Client: This site mixes exposed aromatic and aliphatic side chains with acidic ones, so a binder must cover greasy surface while accommodating carboxylates that are costly to take out of water. How does an antibody Fv manage both? The target is a DUF3846 domain-containing protein from Eubacteriales.

Target sequence: MKTIKITADNLLSVIDINLNDYREVQKALDCDFFESVKTEKMFRYFGEPMMIFVDESGLIKGLPVNAVGSVLYGTPEHGYPICGDIIFAVPVREYTEAPDDVEKMKAKMLKDFDFLMEVQE

Starting Fv: VH: EVKLEESGGGLVQPGGSMKLSCATSGFQFEYAWMDWVRQSPEKGLEWVAEIKSKAESSATYYAESVKGRFTISRDDSKRRVYLQMNTLRAEDTGIYYCTGRVGGISRLPYWGQGTLVTVSA VL: DVVMTQTPLSLPVSLGNQASISCRSSQSLREFILFNYLHWYLQKPGQSPKLLIYKAFNLLSGVPDRFSGSGSGTDFTLKISRVEAEDLGVYFCSQSYQDPPTFGSGTKLEIK

Computed backbone of the complex, before any changes:
């Protein structure tokens, strides 16, 4: 399934990944453990349920701040910067699925965050 | 290099008071939620109190068994957490551990070594 | 509060044999099929509890691969494929899905 990854240095890519396979997500984030994060701000931005997968130890490890992830998380309202690479996923009952239209989502994000972002092919 | 060190335990009479301290290093204390957990033969492991980060106004939460008698506090300049215990009871006897999370999602991999509190007539 | 039930309370085992410890929760600890908020700690004599297995099956760095965790929802198992002398101690499960965090009563691993 295809989703968006954004690196901490603001490179956007579309990746093919099984979002329900812990080891695939772990490898894609290059992490020991990852966690899901979702906020009301992310829901408002996308107009649908959306979450990110992120290295849960990124802050302790001193990984770089993910500017896009931190803005979407709402760091001033919810406390903490998001650190390291992020991967988007859609919660569907007990599963974690890909966005319906990855290319539309990519276009929206590139427009809204154009001051930060480069596309990685 | 995460380090947690509890101190301040000892023998105290019922109705007495005691202040525990936890010295911390090796993580971003300003983003940490800090907890006290206690251990006794009768009740096993039991969460006692939590203090949120400074960004969350250092909000405090207590187990019902200690509410009104215990006060958790923090000194961010010294990277320390405190537990002021008043009106102590025999049931408060146990080993008190300091632990926590960083960035709301990153659990610290170990607890401190603990400090023994004995409440005995 | 979520009740955590461990069995057995005491587990004598010969060196080199397999050990298996069960933990059952009164409520599901699962969020999506990816995340089970069940953790395993080892407390060696005279020491504090140390995290061994995080979120049901993830071994912490430095934990030998003879340890494994499995299970989902309400039923979880810790296994040691070949028990060694350094594995002696009390094993606790814990949950972090609902506040407050709660703990099992412990399983004492005894080497004979």
């Amino acid at each position: 399934m295809k989703t968006i990854k954004i690196t901490a240095d603001n490179l956007l890519s579309v990746i093919d990944i099984n979002l329900n396979d812990y080891r695939e997500v772990q490898k894609a984030l290059d992490c020991d453990f990852f966690e899901s994060v979702k906020t009301e701000k992310m829901f408002r931005y996308f107009g649908e349920p959306m979450m990110i997968f992120v290295d849960e130890s990124g802050l302790i490890k001193g990984l770089p701040v993910n500017a896009v992830g931190s803005v979407l998380y709402g760091t001033p309202e919810h406390g903490y910067p998001i650190c390291g690479d992020i991967i988007f996923a859609v919660p569907v009952r007990e599963y974690t699925e890909a966005p319906d239209d990855v290319e539309k989502m990519k276009a929206k994000m590139l427009k809204d965050f154009d001051f930060l972002m480069e596309v990685q092919e | 290099e995460v380090k947690l060190e509890e101190s301040g335990g000892g023998l105290v009479q019922p109705g007495g008071s005691m202040k525990l301290s936890c010295a911390t290093s090796g993580f971003q204390f300003e983003y940490a939620w800090m907890d006290w957990v206690r251990q006794s033969p009768e009740k096993g492991l039991e969460w006692v109190a939590e203090i949120k980060s400074k960004a969350e106004s250092s909000a405090t939460y207590y187990a019902e068994s200690v509410k009104g008698r215990f006060t958790i506090s923090r000194d961010d300049s010294k990277r320390r957490v405190y537990l002021q215990m008043n009106t102590l009871r025999a049931e408060d006897t146990g080993i008190y551990y300091c632990t926590g999370r960083v960035g709301g999602i990153s659990r610290l991999p170990y607890w401190g070594q603990g400090t023994l509190v004995t409440v005995s007539a | 509060d979520v009740v955590m039930t461990q069995t057995p309370l005491s587990l004598p085992v010969s060196l080199g044999n397999q050990a298996s410890i069960s933990c059952r929760s009164s409520q599901s600890l699962r969020e999506f099929i990816l995340f089970n908020y069940l953790h395993w700690y080892l407390q060696k004599p005279g020491q504090s509890p140390k995290l061994l297995i995080y979120k049901a099956f993830n071994l912490l760095s430095g934990v030998p691969d003879r340890f494994s965790g499995s299970g989902s929802g309400t039923d979880f198992t810790l296994k040691i494929s070949r028990v060694e002398a350094e594995d002696l101690g009390v094993y606790f499960c814990s949950q972090s899905y609902q506040d407050p965090p709660t703990f099992g009563s412990g399983t004492k691993l005894e080497i004979k």

Consultant: All the structures and binding effects here are computed predictions, not laboratory measurements. H: and L: mark the binder's heavy and light chains, target residues have no prefix, and numbering is sequential along each chain.

Client: What happens with L:R30V and L:L34P, both in CDR-L1?

Consultant: They give a large predicted loss, so the parent sequence, our best so far, stays. In it, L:Arg30 forms a salt bridge with Glu94, and L:Leu34 nestles among Asn20, Asp21, Tyr22, Phe34 and Phe53. The variant cannot be placed reliably, and either substitution could be responsible.

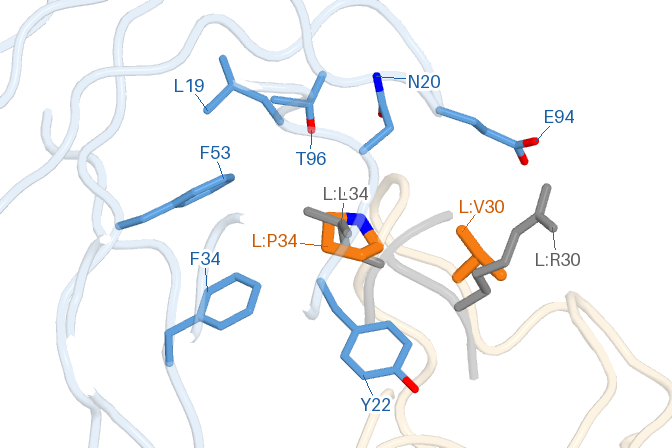
L:L34P and L:R30V, with old side chains gray and new ones orange, near target Tyr22, Phe34, Phe53 and Glu94 in blue. Only one of the repeated predictions is pictured each time, with dashes for its possible hydrogen bonds; only those that persist from model to model count as bonds in the text.

Client: And L:L34S alone?

Consultant: It is predicted to destabilize the complex greatly and is dropped. No dependable binding geometry emerges, but a small, polar serine probably cannot replace leucine against the aromatic rings of Tyr22, Phe34 and Phe53.

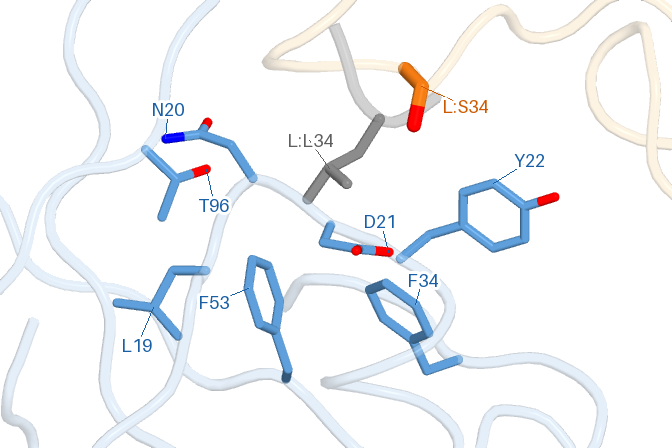
L:L34S beside target Asn20, Tyr22, Phe34 and Phe53.

Client: What about L:Y37K, further along that loop?

Consultant: That is a predicted loss, and tyrosine stays. L:Tyr37 lies against Glu35 and hydrogen-bonds to it, whereas lysine forms a salt bridge with it. The charge pairing apparently fails to repay the lost ring packing and the cost of desolvating lysine.

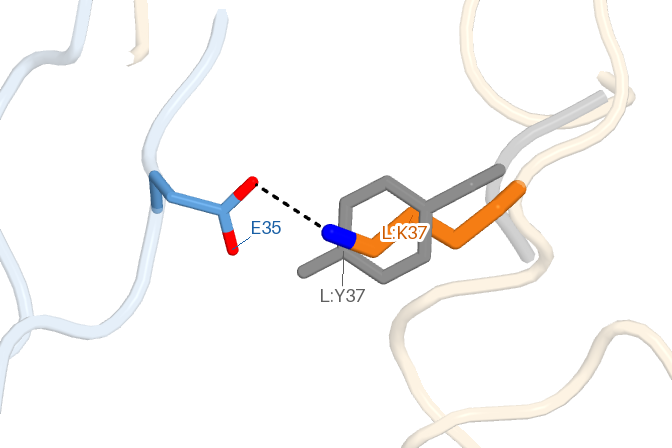
L:Y37K next to target Glu35.

Client: How does L:F57S in CDR-L2 fare?

Consultant: It is predicted to be neutral and is not kept. The phenylalanine only grazes Tyr22, and serine makes no lasting contact, so there seems little to lose.

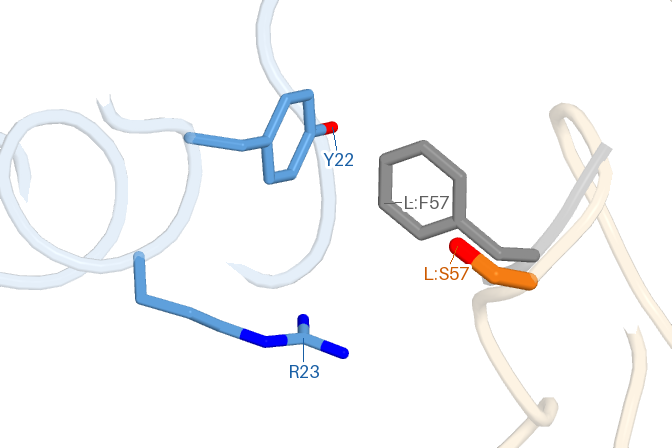
L:F57S with target Tyr22 and Arg23.

Client: What does H:Y31K do in CDR-H1?

Consultant: It is predicted to be strongly deleterious, leaving the parent sequence in place. H:Tyr31 rests on Leu59, Tyr80 and Pro81, a largely nonpolar patch that plausibly suits a broad ring better than a flexible, charged chain. The variant's own contacts are too uncertain to describe.

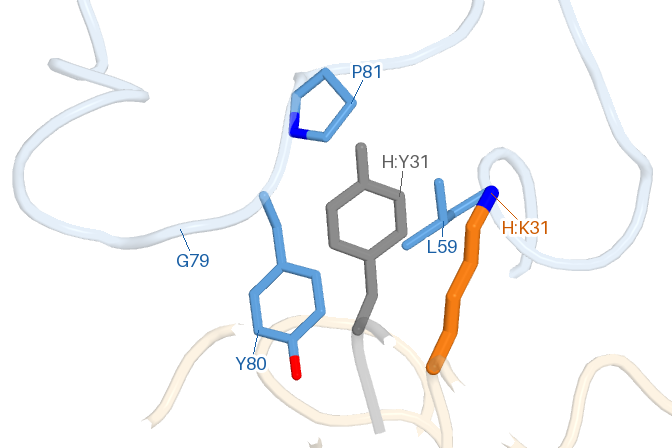
H:Y31K near target Leu59, Gly79, Tyr80 and Pro81.

Client: Suppose H:S53N in CDR-H2 comes with L:L34G?

Consultant: The pair brings a large predicted loss and is discarded, with no trustworthy placement on the target. H:Ser53 has no stable contact in the parent sequence, while glycine removes the whole leucine side chain from its aromatic surroundings. I suspect the glycine, given L:L34S, but this variant does not isolate it.

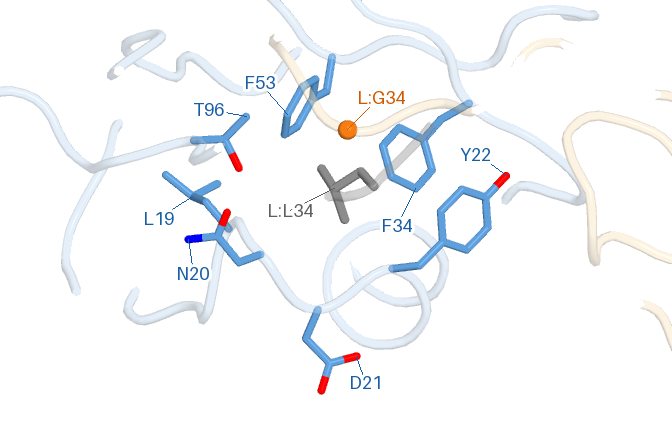
L:L34G, overlaid on the parent's pose, near target Tyr22, Phe34 and Phe53.

Client: What about H:W33Y in CDR-H1 together with L:R30Q?

Consultant: This is a predicted gain, and both enter the parent sequence. Neither tryptophan nor tyrosine at H:33 touches the target steadily here, and glutamine trades the Glu94 salt bridge for a glancing contact. Those contacts do not explain the gain, though they suggest the salt bridge is dispensable.

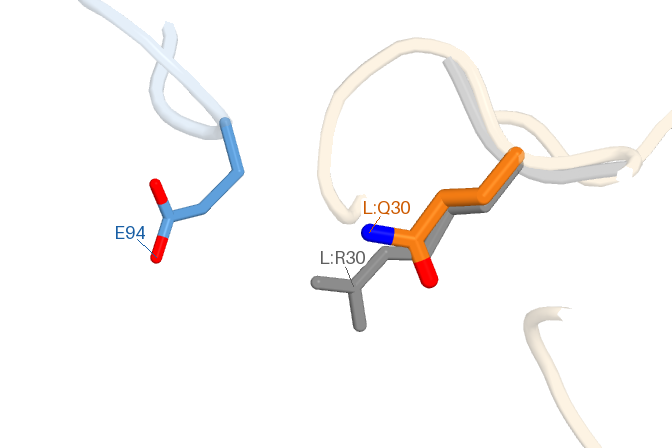
L:R30Q beside target Glu94.

Client: And H:I105L in CDR-H3?

Consultant: Predicted binding is essentially unchanged, so isoleucine remains. Both isomers lie against Glu35 and Glu56, which suggests that this spot tolerates either branching pattern.

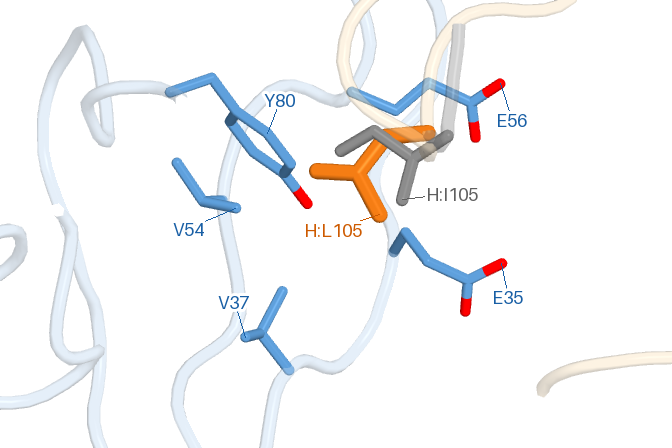
H:I105L among target Glu35, Val37, Val54, Glu56 and Tyr80.

Client: How about H:S106D in CDR-H3 with L:F35V in CDR-L1?

Consultant: Together they are predicted to destabilize the complex severely, and neither is retained. H:Ser106 hydrogen-bonds to the Glu56 backbone, and L:Phe35 contacts Tyr22, Phe34, Glu35, Ser36 and Phe53. Aspartate may be repelled by the acidic surface, and valine may be too short to replace the ring. Their effects cannot be separated, and the variant's geometry is unresolved.

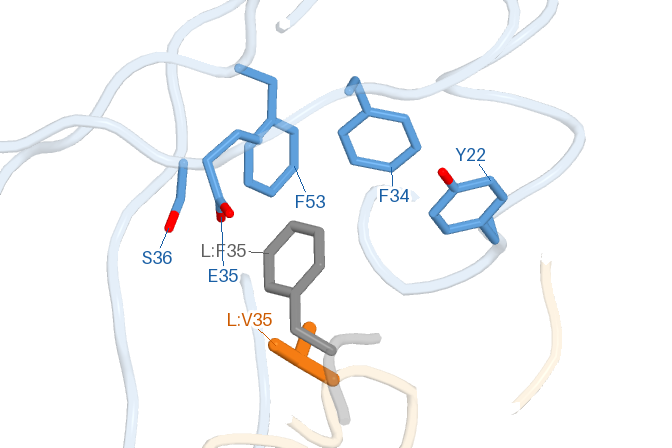
L:F35V, overlaid on the parent's pose, with target Tyr22, Phe34, Glu35, Ser36 and Phe53.

Client: What does L:L34T give?

Consultant: A large predicted loss, so leucine stays. The variant finds no convincing docked arrangement. Threonine has a methyl group, but it is shorter and more polar than leucine and presumably cannot fill the space by Tyr22, Phe34 and Phe53.

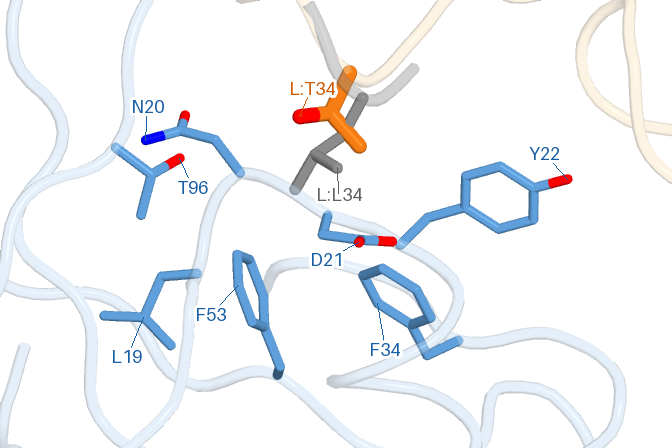
L:L34T near target Asn20, Tyr22, Phe34 and Phe53.

Client: And L:F35E combined with the framework substitution L:Y54F?

Consultant: That combination is predicted to be highly deleterious and is set aside. Glutamate would put a negative charge where L:Phe35 meets aromatic rings and Glu35. L:Tyr54 lies against Phe33 and Glu56, and phenylalanine lacks the hydroxyl for its hydrogen bond to Glu56. Either could matter, and there is no reliable structure of the variant to consult.

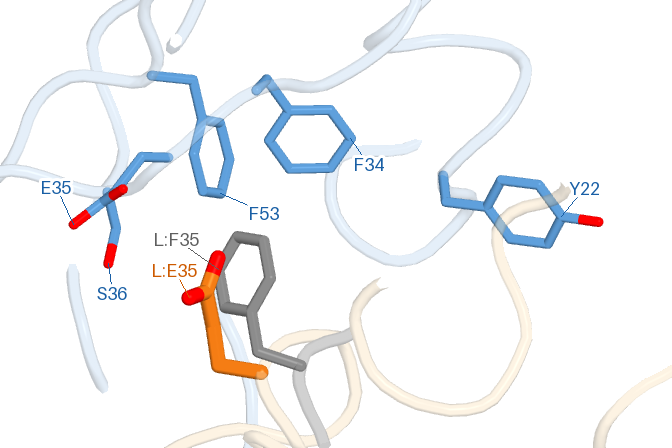
L:F35E beside target Tyr22, Phe34, Glu35 and Phe53.

Client: What happens with H:G104P in CDR-H3?

Consultant: It is predicted to stabilize the complex and joins the parent sequence. Glycine only brushes Tyr80, whereas proline packs against it. H:Ile105 also gains contact with Val37, although H:Tyr31 and H:Ala55 lose theirs with Gly79. Proline may help both by offering the aromatic ring a nonpolar surface and by stiffening the loop.

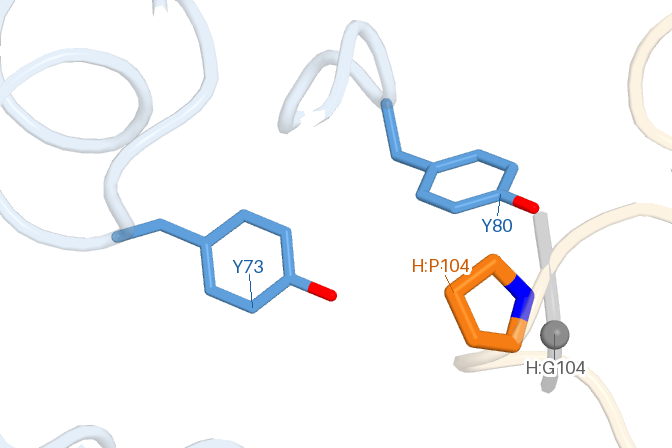
H:G104P with target Tyr73 and Tyr80.

Client: How do H:S53P and L:F32Y, the latter in CDR-L1, do together?

Consultant: They produce a predicted loss and are not adopted. In the current parent sequence, H:Ser53 touches and hydrogen-bonds to Tyr80. Proline gives that up, and H:Glu56 also loses its hydrogen bond to Tyr80, though H:Ile105 now reaches the ring. L:Tyr32 keeps the phenylalanine's contacts with Met51, Pro91, Glu94 and Thr96 and adds a hydrogen bond to Lys38, while L:Leu34 loses contact with Thr96. The added interactions apparently do not cover the costs.

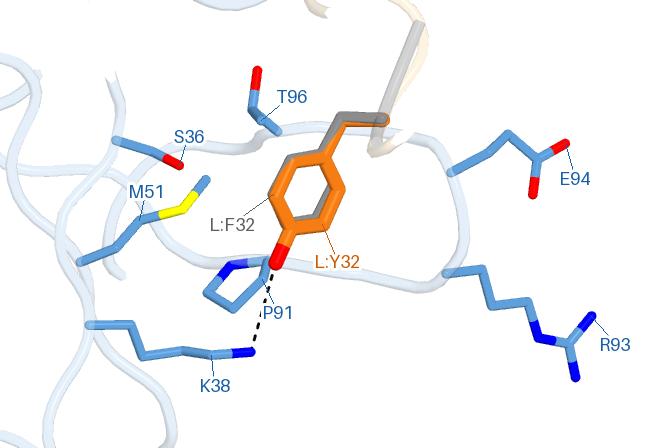
L:F32Y among target Lys38, Met51, Pro91, Glu94 and Thr96.

Client: What if H:S53P is paired with H:L108M in CDR-H3?

Consultant: This pair is predicted to be beneficial, and both are carried forward. Proline again gives up the Tyr80 hydrogen bond, keeping only a faint contact. Methionine lies on Phe33 as leucine does, and although the backbone hydrogen bond from H:108 to target Glu56 goes, H:Ser106 gains packing and a hydrogen bond with that glutamate. Flexible methionine may let the loop settle differently, but neither substitution appears alone, so the credit belongs to the pair.

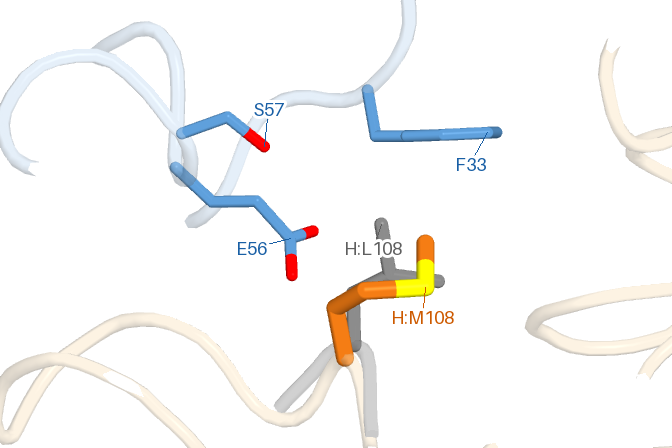
H:L108M near target Phe33, Glu56 and Ser57.

Client: And L:L34P by itself on this parent sequence?

Consultant: The predicted loss is large, and leucine is kept. It contacts Asn20, Asp21, Tyr22, Phe34, Phe53 and Thr96, while the proline variant has no well-defined binding mode. Like serine, threonine and glycine, proline lacks leucine's nonpolar reach, which is the likely common cause. It may also distort the loop.

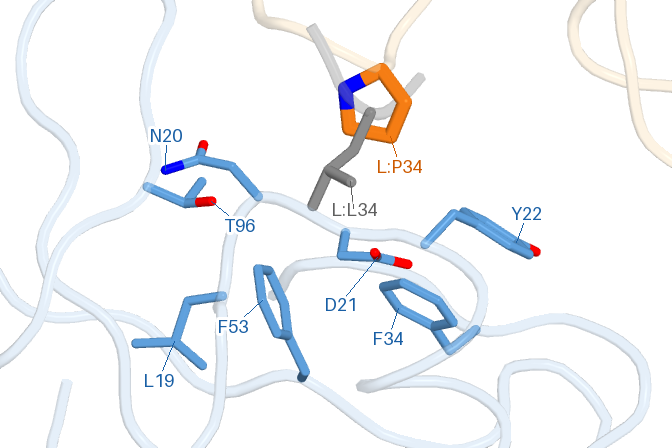
L:L34P, overlaid on the parent's pose, with target Tyr22, Phe34, Phe53 and Thr96.

Client: Which design comes out best overall?

Consultant: The one carrying H:W33Y, H:S53P, H:G104P, H:L108M and L:R30Q. It shows a large predicted gain over the start, and its interface is modelled with confidence.

Its sequence: VH: EVKLEESGGGLVQPGGSMKLSCATSGFQFEYAYMDWVRQSPEKGLEWVAEIKPKAESSATYYAESVKGRFTISRDDSKRRVYLQMNTLRAEDTGIYYCTGRVGPISRMPYWGQGTLVTVSA VL: DVVMTQTPLSLPVSLGNQASISCRSSQSLQEFILFNYLHWYLQKPGQSPKLLIYKAFNLLSGVPDRFSGSGSGTDFTLKISRVEAEDLGVYFCSQSYQDPPTFGSGTKLEIK

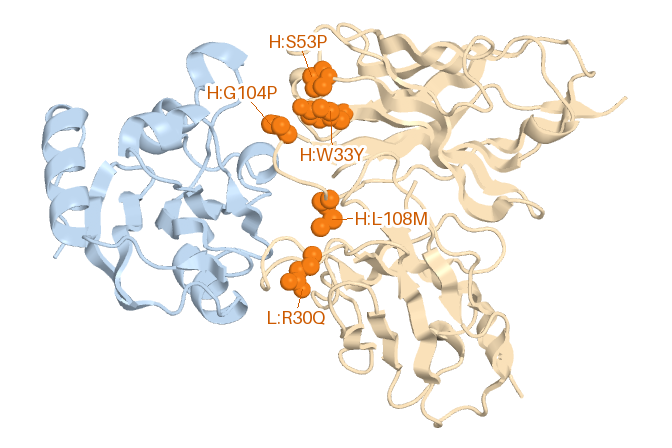
The whole final complex, with the target pale blue, the binder pale orange and side chains that differ from the start as orange spheres.

Client: So what does this target want from a binder?

Consultant: The predictions most clearly favor leucine at L:34, reaching toward Tyr22, Phe34 and Phe53. They also favor its aromatic neighbor L:Phe35, though that evidence comes from paired substitutions. Around Tyr80 they prefer rings, namely H:Tyr31 and H:Pro104, and in the final model H:Tyr33 hydrogen-bonds there too.

The target's Glu35 and Glu56 are met by hydrogen bonds from L:Tyr37, L:Tyr54 and H:Ser106 and by salt bridges from L:Lys55, a position never varied. H:105 accepts isoleucine or leucine, and L:57 tolerates serine.

The predictions argue against shortening L:34, replacing interface aromatics with charged side chains, or assuming that an extra salt bridge or hydrogen bond will make up for lost packing.